# Supplementary note: sequence variants of a 67-residue minibinder against an alpha/beta fold hydrolase

The target is an alpha/beta fold hydrolase from *Silanimonas* sp.; the sequence shown may be one domain of it.

Target sequence: MTATGMRRVQRAVGRGWVQGMLCEAPAPRAALLVLPPFFHEWQRSYRLFALMADALAARGISVLRFDYRGTGESSGDDADFLPSRALDDAEAMLASLRECSPAPVTLVGVRAGTLLAERLAERHGLPWCAWQGVERGDEHWSELRERDAHERNNRNRFPFLGRHRALDPATLMGHRLHPEFALELGIFQRAAEPAWRIDRAERCGPADVALPETLPGWVGQIDLQGALPLAAIAALAEAIAARMPSRPEQAA

Starting binder sequence: MTLKEMAQKIVEYLKKKYPSKNFKVEIHYNEKGDVAHIYFYSKDGKLLIYVKLYDDGESSETIYDNL

The two are predicted to dock like this:
């Protein structure tokens, strides 16, 4: 059930284009641009963020989600995905969101998307928050490589495709890599603090939003296949909405 | 096994694994013919599963809803 409008947004970027999904609140008091995580983390969190967008829109917050070039429904193949290009993609989507509404925009970076959100926020003087943020690109790359190695020790999800492929530096978690991906990611480091965080309670201060314990952890899981608890998502959306800046003074 | 044969086997496998979902399936190939994009929809048109499949058998999967 949607009390809100959903529509596709597309914007030319470089020689390609970026595809987003805008979940519009009626008369929004605020807007949120979501900079997604990378690789399997994006794939395994897609449903969570789709449900979050619905819940936030019901609370007066328009939400724009999008796929970086080389991912999802945006142009290009896996090997076109690159952190520097992803930053340009987020720039394009920010412009699209601002064209849709005068409501104040907050950025949320999810995992590795935190590294991009910080840079975009600095460029535009915008508030931003970190959702289980990544602080160092080189450490995240090591984590991704270790996760890929772990996955290759499991049987192929489709048994007729065979077992175990040798480790391949040109691929990660079923994705072909741009040759410069590891180098680019490794250069990114968080230099500034977010306005607030969405994270496990033990990592939160008074300004932050703690993830409900009933929401399954997804960062370390191979699959997120269980039903997501809608009550936990609603509670989280309420907490996030309370942190969002409201629409500026009317009449301007 | 060709990319098309692999894609069809994935479709058959997932239909057999989740028979109650009665998937409507669309398979799209890139221009080079070395990637298959396999979309599994409910009868209501809701996307439930996306599989990206390369011609060497490497794949990645996105699950959009409970199965």
């Amino acid at each position: 059930m949607t009390a809100t409008g959903m529509r596709r947004v597309q914007r030319a970027v470089g020689r390609g284009w970026v595809q987003g999904m805008l979940c519009e609140a009626p008369a929004p008091r605020a807007a949120l641009l979501v900079l997604p995580p990378f690789f399997h983390e994006w794939q395994r969190s897609y449903r969570l963020f789709a449900l979050m967008a619905d819940a936030l829109a019901a609370r007066g917050i328009s939400v724009l989600r999008f796929d970086y070039r080389g991912t999802g429904e945006s142009s290009g193949d896996d090997a076109d995905f690159l952190p520097s290009r992803a930053l340009d993609d987020a720039e394009a989507m920010l412009a699209s969101l601002r064209e849709c509404s005068p409501a104040p925009v907050t950025l949320v970076g999810v995992r590795a998307g935190t590294l991009l959100a910080e840079r975009l926020a600095e460029r535009h003087g915008l508030p931003w928050c970190a959702w289980q943020g990544v602080e160092r690109g080189d450490e995240h790359w090591s984590e991704l490589r270790e996760r890929d190695a772990h996955e290759r020790n499991n049987r192929n999800r489709f048994p007729f495709l065979g077992r175990h492929r040798a480790l391949d530096p040109a691929t990660l978690m079923g994705h072909r890599l741009h040759p410069e991906f590891a180098l680019e990611l490794g250069i990114f480091q968080r230099a500034a603090e977010p306005a607030w965080r969405i994270d496990r309670a033990e990592r939160c201060g008074p300004a932050d939003v703690a993830l409900p314990e009933t929401l399954p952890g997804w960062v370390g899981q191979i699959d997120l296949q269980g039903a997501l608890p809608l009550a936990a998502i609603a509670a989280l959306a309420e907490a996030i909405a309370a942190r969002m800046p409201s629409r500026p003074e009317q009449a301007a | 096994m060709t990319l098309k044969e692999m894609a069809q086997k994935i479709v058959e496998y997932l239909k057999k694994k989740y028979p109650s979902k009665n998937f409507k399936v669309e398979i799209h190939y890139n221009e080079k013919g070395d990637v298959a994009h396999i979309y599994f929809y409910s009868k209501d048109g809701k996307l439930l599963i996306y599989v990206k499949l390369y011609d060497d058998g490497e794949s990645s999967e996105t699950i959009y809803d409970n199965l």

Every structure and every binding outcome described here is a computed prediction from modelled target–binder complexes, not a laboratory measurement.

## T62N

Position 62 lies on the binder's fourth strand. The starting complex is not modelled reliably enough to say what T62 touches. The edit exchanges a small hydroxyl side chain for an amide.

The predicted verdict on T62N is neutral, so the starting design remains the best design so far. In the variant's model, N62 rests against target Y46 and hydrogen-bonds to target D67. An amide suits such polar surroundings, but these contacts bring no predicted gain.

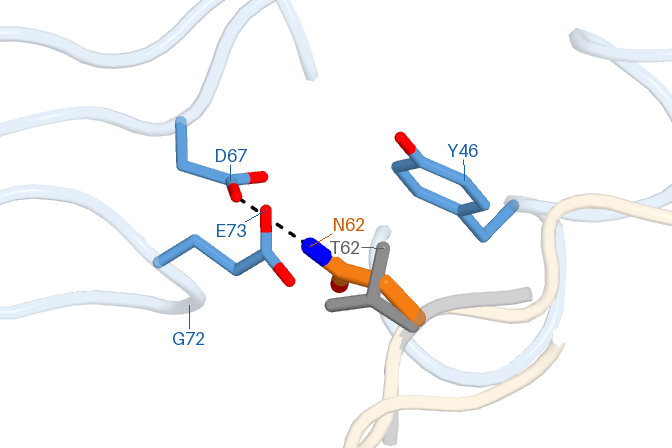
Close-up of T62N with target residues Y46, D67, G72 and E73; the old side chain is gray, the new one orange and the target blue. Throughout, dashed lines are the polar contacts of just the one model drawn; the text counts only contacts that most of the models share.

## K9R/Y64D

K9 sits on helix 1 and Y64 in the loop after strand 4. Neither has a dependable contact in the starting model. K9R keeps a positive charge, while Y64D replaces a large aromatic ring with a small acid.

With K9R/Y64D, the binder is expected to bind less tightly, and neither edit is kept. The variant's placement is also too uncertain to yield contacts. The loss of the aromatic surface at 64 is the larger chemical change and may matter more, though the pair was not separated.

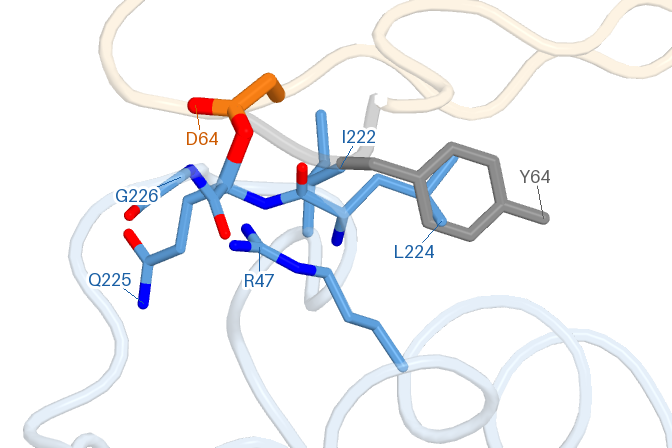
Close-up of Y64D with target residues R47, I222, L224, Q225 and G226.

## K9R/K52E/E61I

This variant repeats K9R on helix 1 and adds two edits on the sheet: K52E reverses a charge on strand 3, and E61I turns an acid into a hydrophobe on strand 4. The starting contacts of all three positions remain unresolved.

K9R/K52E/E61I, applied to this binder, is predicted to yield a looser binder of the target. The starting design stands. No reliable contacts emerge for the new residues, so the model cannot say which edit is responsible; two altered charges on the sheet are a plausible source.

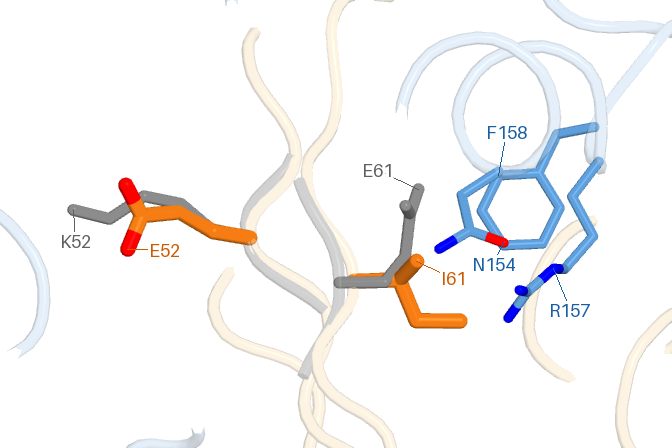
Close-up of E61I and K52E with target residues N154, R157 and F158.

## K9Y/E61F/Y64Q

The same regions change again. K9Y puts an aromatic ring on helix 1, E61F puts one on strand 4, and Y64Q removes one from the loop. As before, the starting model offers no trustworthy contacts for the old residues.

Here is the predicted call for K9Y/E61F/Y64Q: binding is down, and nothing is carried forward. The new side chains cannot be placed with confidence either. The contacts leave this result unexplained, and the three edits cannot be told apart.

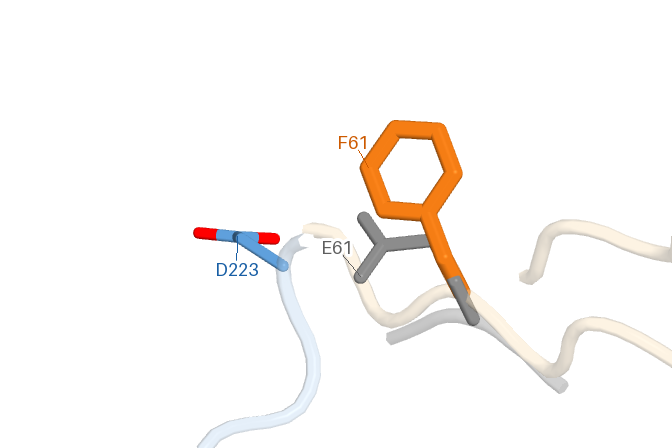
Close-up of E61F with target residue D223.

## K9R/I63F

K9R returns, now beside I63F on strand 4, which exchanges one hydrophobe for a larger, aromatic one. The old residues' contacts are still undefined.

The thing to know about K9R/I63F is that it is predicted to leave the interaction with the target about as it was. The starting design is retained. No contacts can be read for R9 or F63; both edits conserve the general character of the side chain, which may be why little changes.

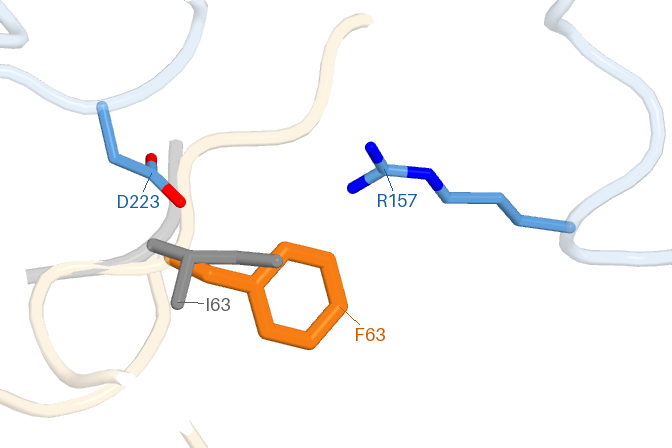
Close-up of I63F with target residues R157 and D223.

## Y54N/E58Q

Y54 is on strand 3 and E58 on strand 4, again without readable contacts in the starting model. Both become amides: one loses an aromatic ring, the other a negative charge.

Y54N/E58Q, compared with the starting design, is predicted to enhance affinity for the target, and both edits are carried forward. N54 now hydrogen-bonds to the backbone of target G174. Q58 bonds to the same backbone and to target D148 and R152, and lies against R152, M173 and G174. Amides can pair with both acidic and basic partners, which probably suits this mixed surface, though credit cannot be divided between the two.

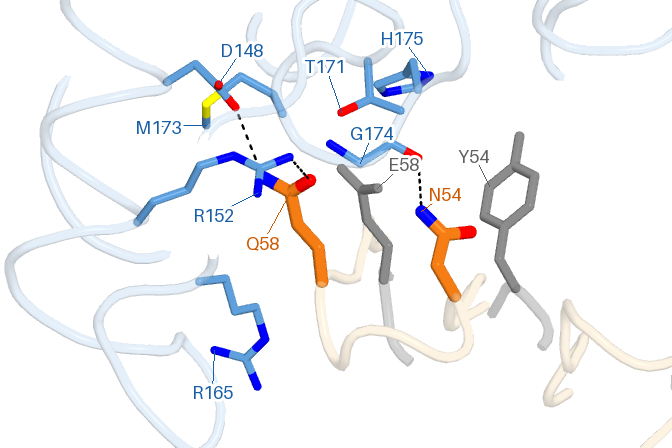
Close-up of E58Q and Y54N with target residues D148, R152, R165, T171, M173, G174 and H175.

## V51F/S59K/S60R

In the best design so far, V51 on strand 3 lightly meets target F158. On strand 4, S59 grazes F158 and M173, and S60 hydrogen-bonds to Q43. The edits enlarge all three side chains and add two positive charges.

Scored as a set, V51F/S59K/S60R has a predicted verdict of heavy loss, and the set is dropped. The model no longer gives a dependable placement. The added bulk and charge may be hard to accommodate where small residues sat, but no single edit can be blamed.

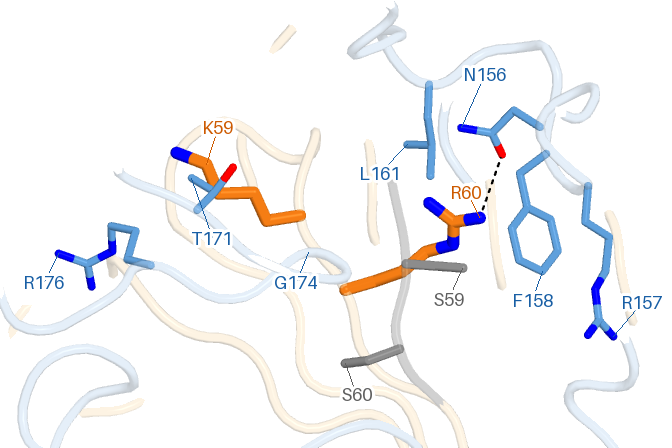
Close-up of S60R and S59K with target residues N156, R157, F158, L161, T171, G174 and R176.

## S59R/D65S

S59 has its slight contact with target F158 and M173, while D65, in the loop after strand 4, just reaches target R47. S59R introduces a long positive side chain; D65S removes a negative one.

With S59R/D65S, the binder is expected to bind less tightly, so Y54N/E58Q remains the best design so far. Contacts for the new residues cannot be read reliably. Losing an acid near R47 is unfavorable on charge grounds, and a bulky arginine may fit poorly beside F158, but the two effects are not isolated.

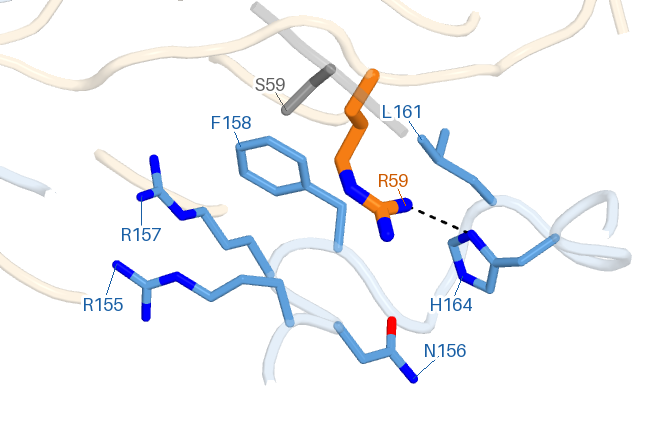
Close-up of S59R with target residues R155, N156, R157, F158, L161 and H164.

## D34T

D34 lies in the loop between the first two strands and forms a salt bridge with target R176. The edit replaces the acid with a small, neutral hydroxyl residue.

D34T, applied to this binder, is predicted to yield a much tighter binder of the target, and it is carried forward. The binder shifts on the surface, and T34 only skims D77 and R176. Elsewhere, H28 gains a hydrogen bond and packing with E73, and E31 bonds to the backbone of G76; Y18 loses its bond to the L224 backbone, and Q58 its bonds to D148 and R152. One likely factor is that threonine avoids placing a negative charge near acidic D77.

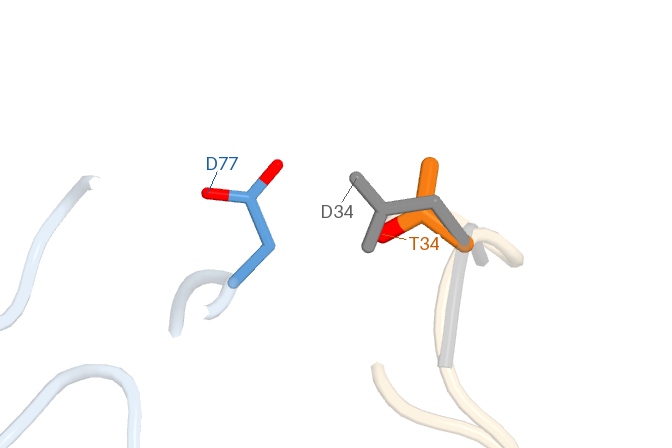
Close-up of D34T with target residue D77.

## E31D/Q58E

In the shifted pose, E31, in the same loop, lies against target W17 and bonds to the G76 backbone. Q58 on strand 4 lies against H164 and T171. E31D shortens an acid; Q58E restores the starting charge at 58.

Here is the predicted call for E31D/Q58E: binding is up, and both edits are retained. D31 keeps its earlier contacts and adds S75. E58 forms a salt bridge with R152 and touches G174, as expected for an acid facing a base. T34 gains a hydrogen bond to D77 and K32 contact with G76, while K32 loses its salt bridge to D80 and S60 a backbone hydrogen bond to Q43. The gain belongs to the pair.

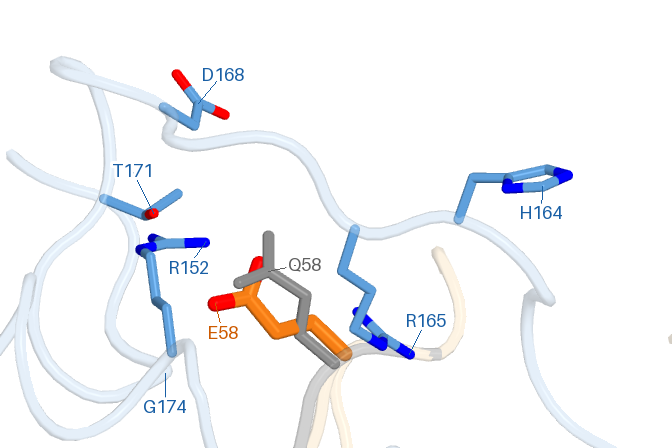
Close-up of Q58E with target residues R152, H164, R165, D168, T171 and G174.

## K9R/E58D/S60D

K9 on helix 1 now rests on target F160. E58 holds its salt bridge with R152, and S60 hydrogen-bonds to Q43. The edits keep the charge at 9, shorten the acid at 58 and create an acid at 60.

The thing to know about K9R/E58D/S60D is that it is predicted to strengthen the interaction with the target, and all three edits are carried forward. R9 stays on F160. D58 gives up the R152 salt bridge, but its backbone bonds to H164, which it also packs against. D60 forms a salt bridge with R44, contacts Q43 and bonds to it through its backbone; T62 gains a hydrogen bond to R44. The new charge pairing at 60 is a plausible contributor, not an isolated cause.

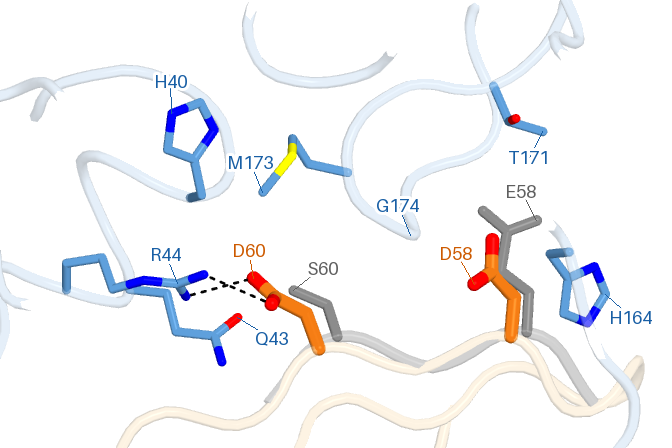
Close-up of E58D and S60D with target residues H40, Q43, R44, H164, T171, M173 and G174.

## H28K/K32S

H28 on strand 1 hydrogen-bonds to and packs against target E73, and K32 in the following loop lies over G76 and D77. H28K adds a full positive charge; K32S removes one.

H28K/K32S, compared with the best design so far, is predicted to reduce affinity for the target, and it is set aside. K28 does form a salt bridge with E73, and S32 and N30 hydrogen-bond to D77. However, D31 leaves W17 and S75 and ends up near D77, an acid beside an acid, while T34 loses its bond to D77. That rearranged loop may outweigh the new salt bridge.

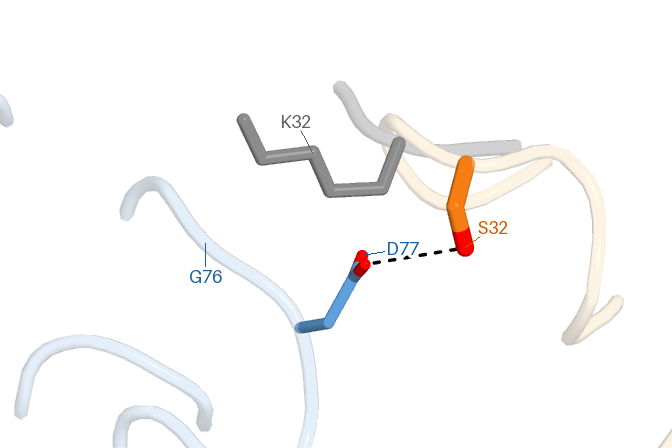
Close-up of K32S with target residues G76 and D77.

## D58Y

D58 bonds through its backbone to target H164 and packs against it. This single edit replaces the small acid with a large aromatic residue.

Scored alone, D58Y has a predicted verdict of loss, and D58 stays. Y58 covers more of the target, reaching R155, H164, M173 and G174, and S59 settles on F158, but K52 loses its hydrogen bond to the G174 backbone. Giving up a negative charge in a region containing R152 and R155 may cost more than the added packing returns.

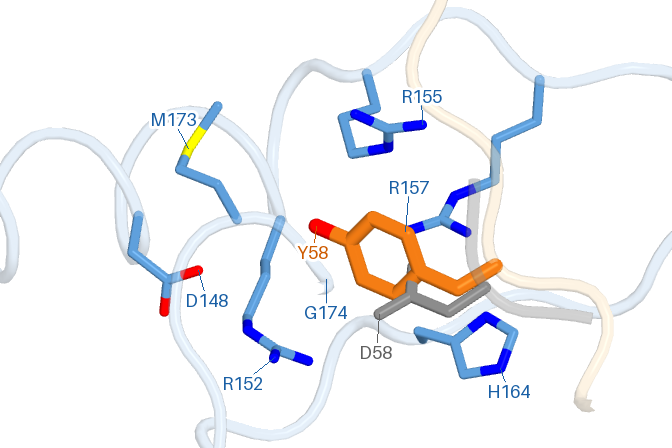
Close-up of D58Y with target residues D148, R152, R155, R157, H164, M173 and G174.

## I63T

I63 on strand 4 makes only a marginal contact with target Q225. The edit makes the side chain smaller and more polar.

With I63T, the binder is expected to bind about as tightly as before, and I63 is kept. T63 has no lasting contact with the target. With so little interaction there at the outset, there was probably little to lose.

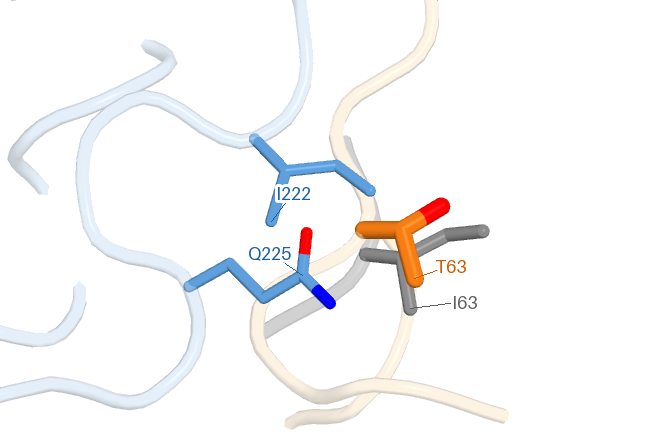
Close-up of I63T with target residues I222 and Q225.

## D65L

D65 sits in the loop after strand 4, at the edge of target R47. The edit exchanges its negative charge for a hydrophobe.

D65L, applied to this binder, is predicted to yield a looser binder of the target, and it is not adopted. L65 finds no stable partner. K32 regains a salt bridge with D80, and K52 and S59 pick up contacts with H175 and F158, but T34 loses its bond to D77 and D58 its packing on H164. An acid near R47 is the better electrostatic match.

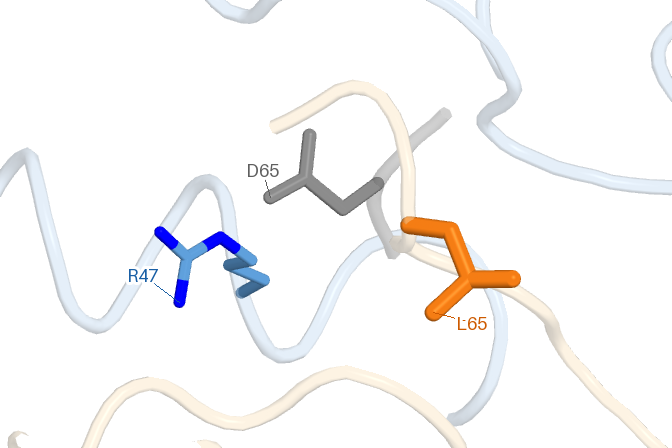
Close-up of D65L with target residue R47.

## Y41L/K46Q

Y41 on strand 2 packs against target M1, and K46, in the loop before strand 3, lies near R47, positive beside positive. The edits remove an aromatic ring and a charge.

Here is the predicted call for Y41L/K46Q: binding is flat, and the best design so far is unchanged. L41 loses touch with the target, whereas Q46 hydrogen-bonds to R47 and packs against it. The relief at 46 may offset the loss at 41, but only separate variants could show that.

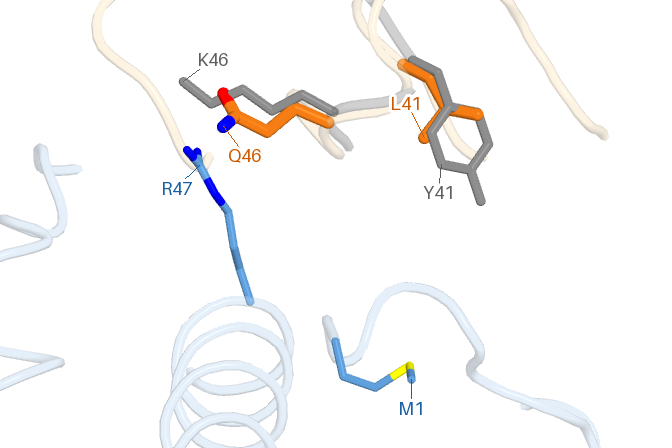
Close-up of K46Q and Y41L with target residues M1 and R47.

## H28R

H28 is tested alone here. It still hydrogen-bonds to and packs against target E73, and the edit introduces a longer, positively charged side chain.

The thing to know about H28R is that it is predicted to weaken the interaction with the target severely, so H28 remains. R28 scarcely meets E73. N30 and K32 gain polar contacts with D77, and N54 packs on R176, but D31 loses W17, S75 and the G76 backbone. The larger side chain may disturb the neighboring loop despite its favorable charge.

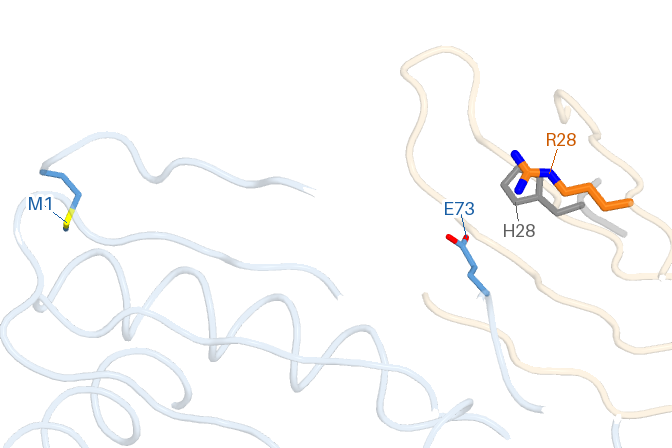
Close-up of H28R with target residues M1 and E73.

## M6K/E26H/E61I

M6 on helix 1 packs against target L161, E26 on strand 1 has no steady contact, and E61 on strand 4 lies against F158. The edits put a charge at 6, an imidazole at 26 and a hydrophobe at 61.

M6K/E26H/E61I, compared with the best design so far, is predicted to reduce affinity for the target by a wide margin, and it is rejected. The modelled placement becomes unreliable. A charged lysine is a poor match for L161, though the other edits may contribute.

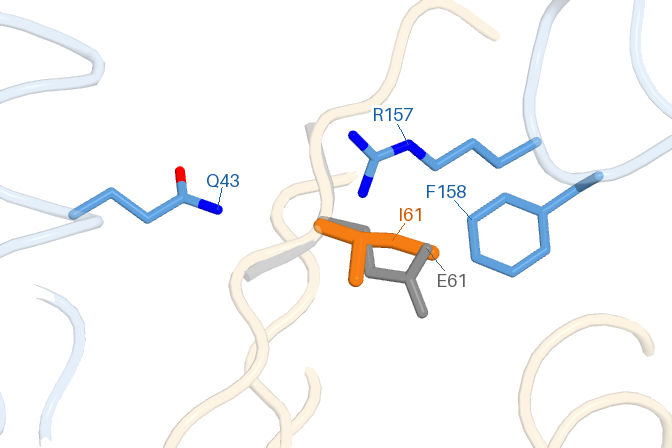
Close-up of E61I with target residues Q43, R157 and F158.

## Overall best design

The best design overall is the K9R/E58D/S60D variant. Relative to the start it carries K9R, E31D, D34T, Y54N, E58D and S60D, and it is predicted to bind far better.

Final binder sequence: MTLKEMAQRIVEYLKKKYPSKNFKVEIHYNDKGTVAHIYFYSKDGKLLIYVKLNDDGDSDETIYDNL

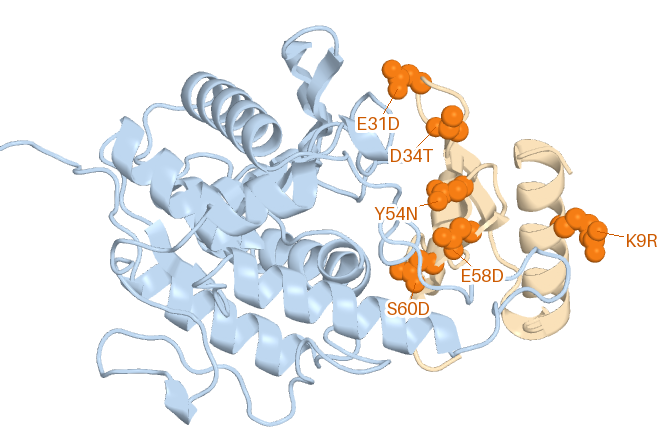
The whole final complex, with the target pale blue, the binder pale orange and the side chains that differ from the start shown as orange spheres.

## What this target wants from a binder

The predictions favor a hydrophobic helix face: binder M6, I10, Y13 and L14 cover target F158, P159, F160 and L161, with V51 adding to the contact at F158. Charge is best kept away from position 6, although M6K was tested only in company.

Around target E73, G76 and D77, the predictions favor H28, a short acid at 31 and threonine at 34. Lysine or arginine at 28 looks attractive beside E73, yet both variants carrying one lose D31's contact with W17.

Acids are favored where the target is basic: D60 at R44, D65 near R47, and D55 and D56 at R176. The lesson from D34T is that a salt bridge alone does not justify an acid if D77 is close by. Position 58 accepts glutamine, glutamate or aspartate in improving combinations, while tyrosine is disfavored. N54 and K52 are well suited to the G174 backbone, and K52 also pairs with D78.

Bulky basic residues at 59 and 60 are best avoided, with the caveat that they were never tested alone. Position 63 appears tolerant and offers little leverage.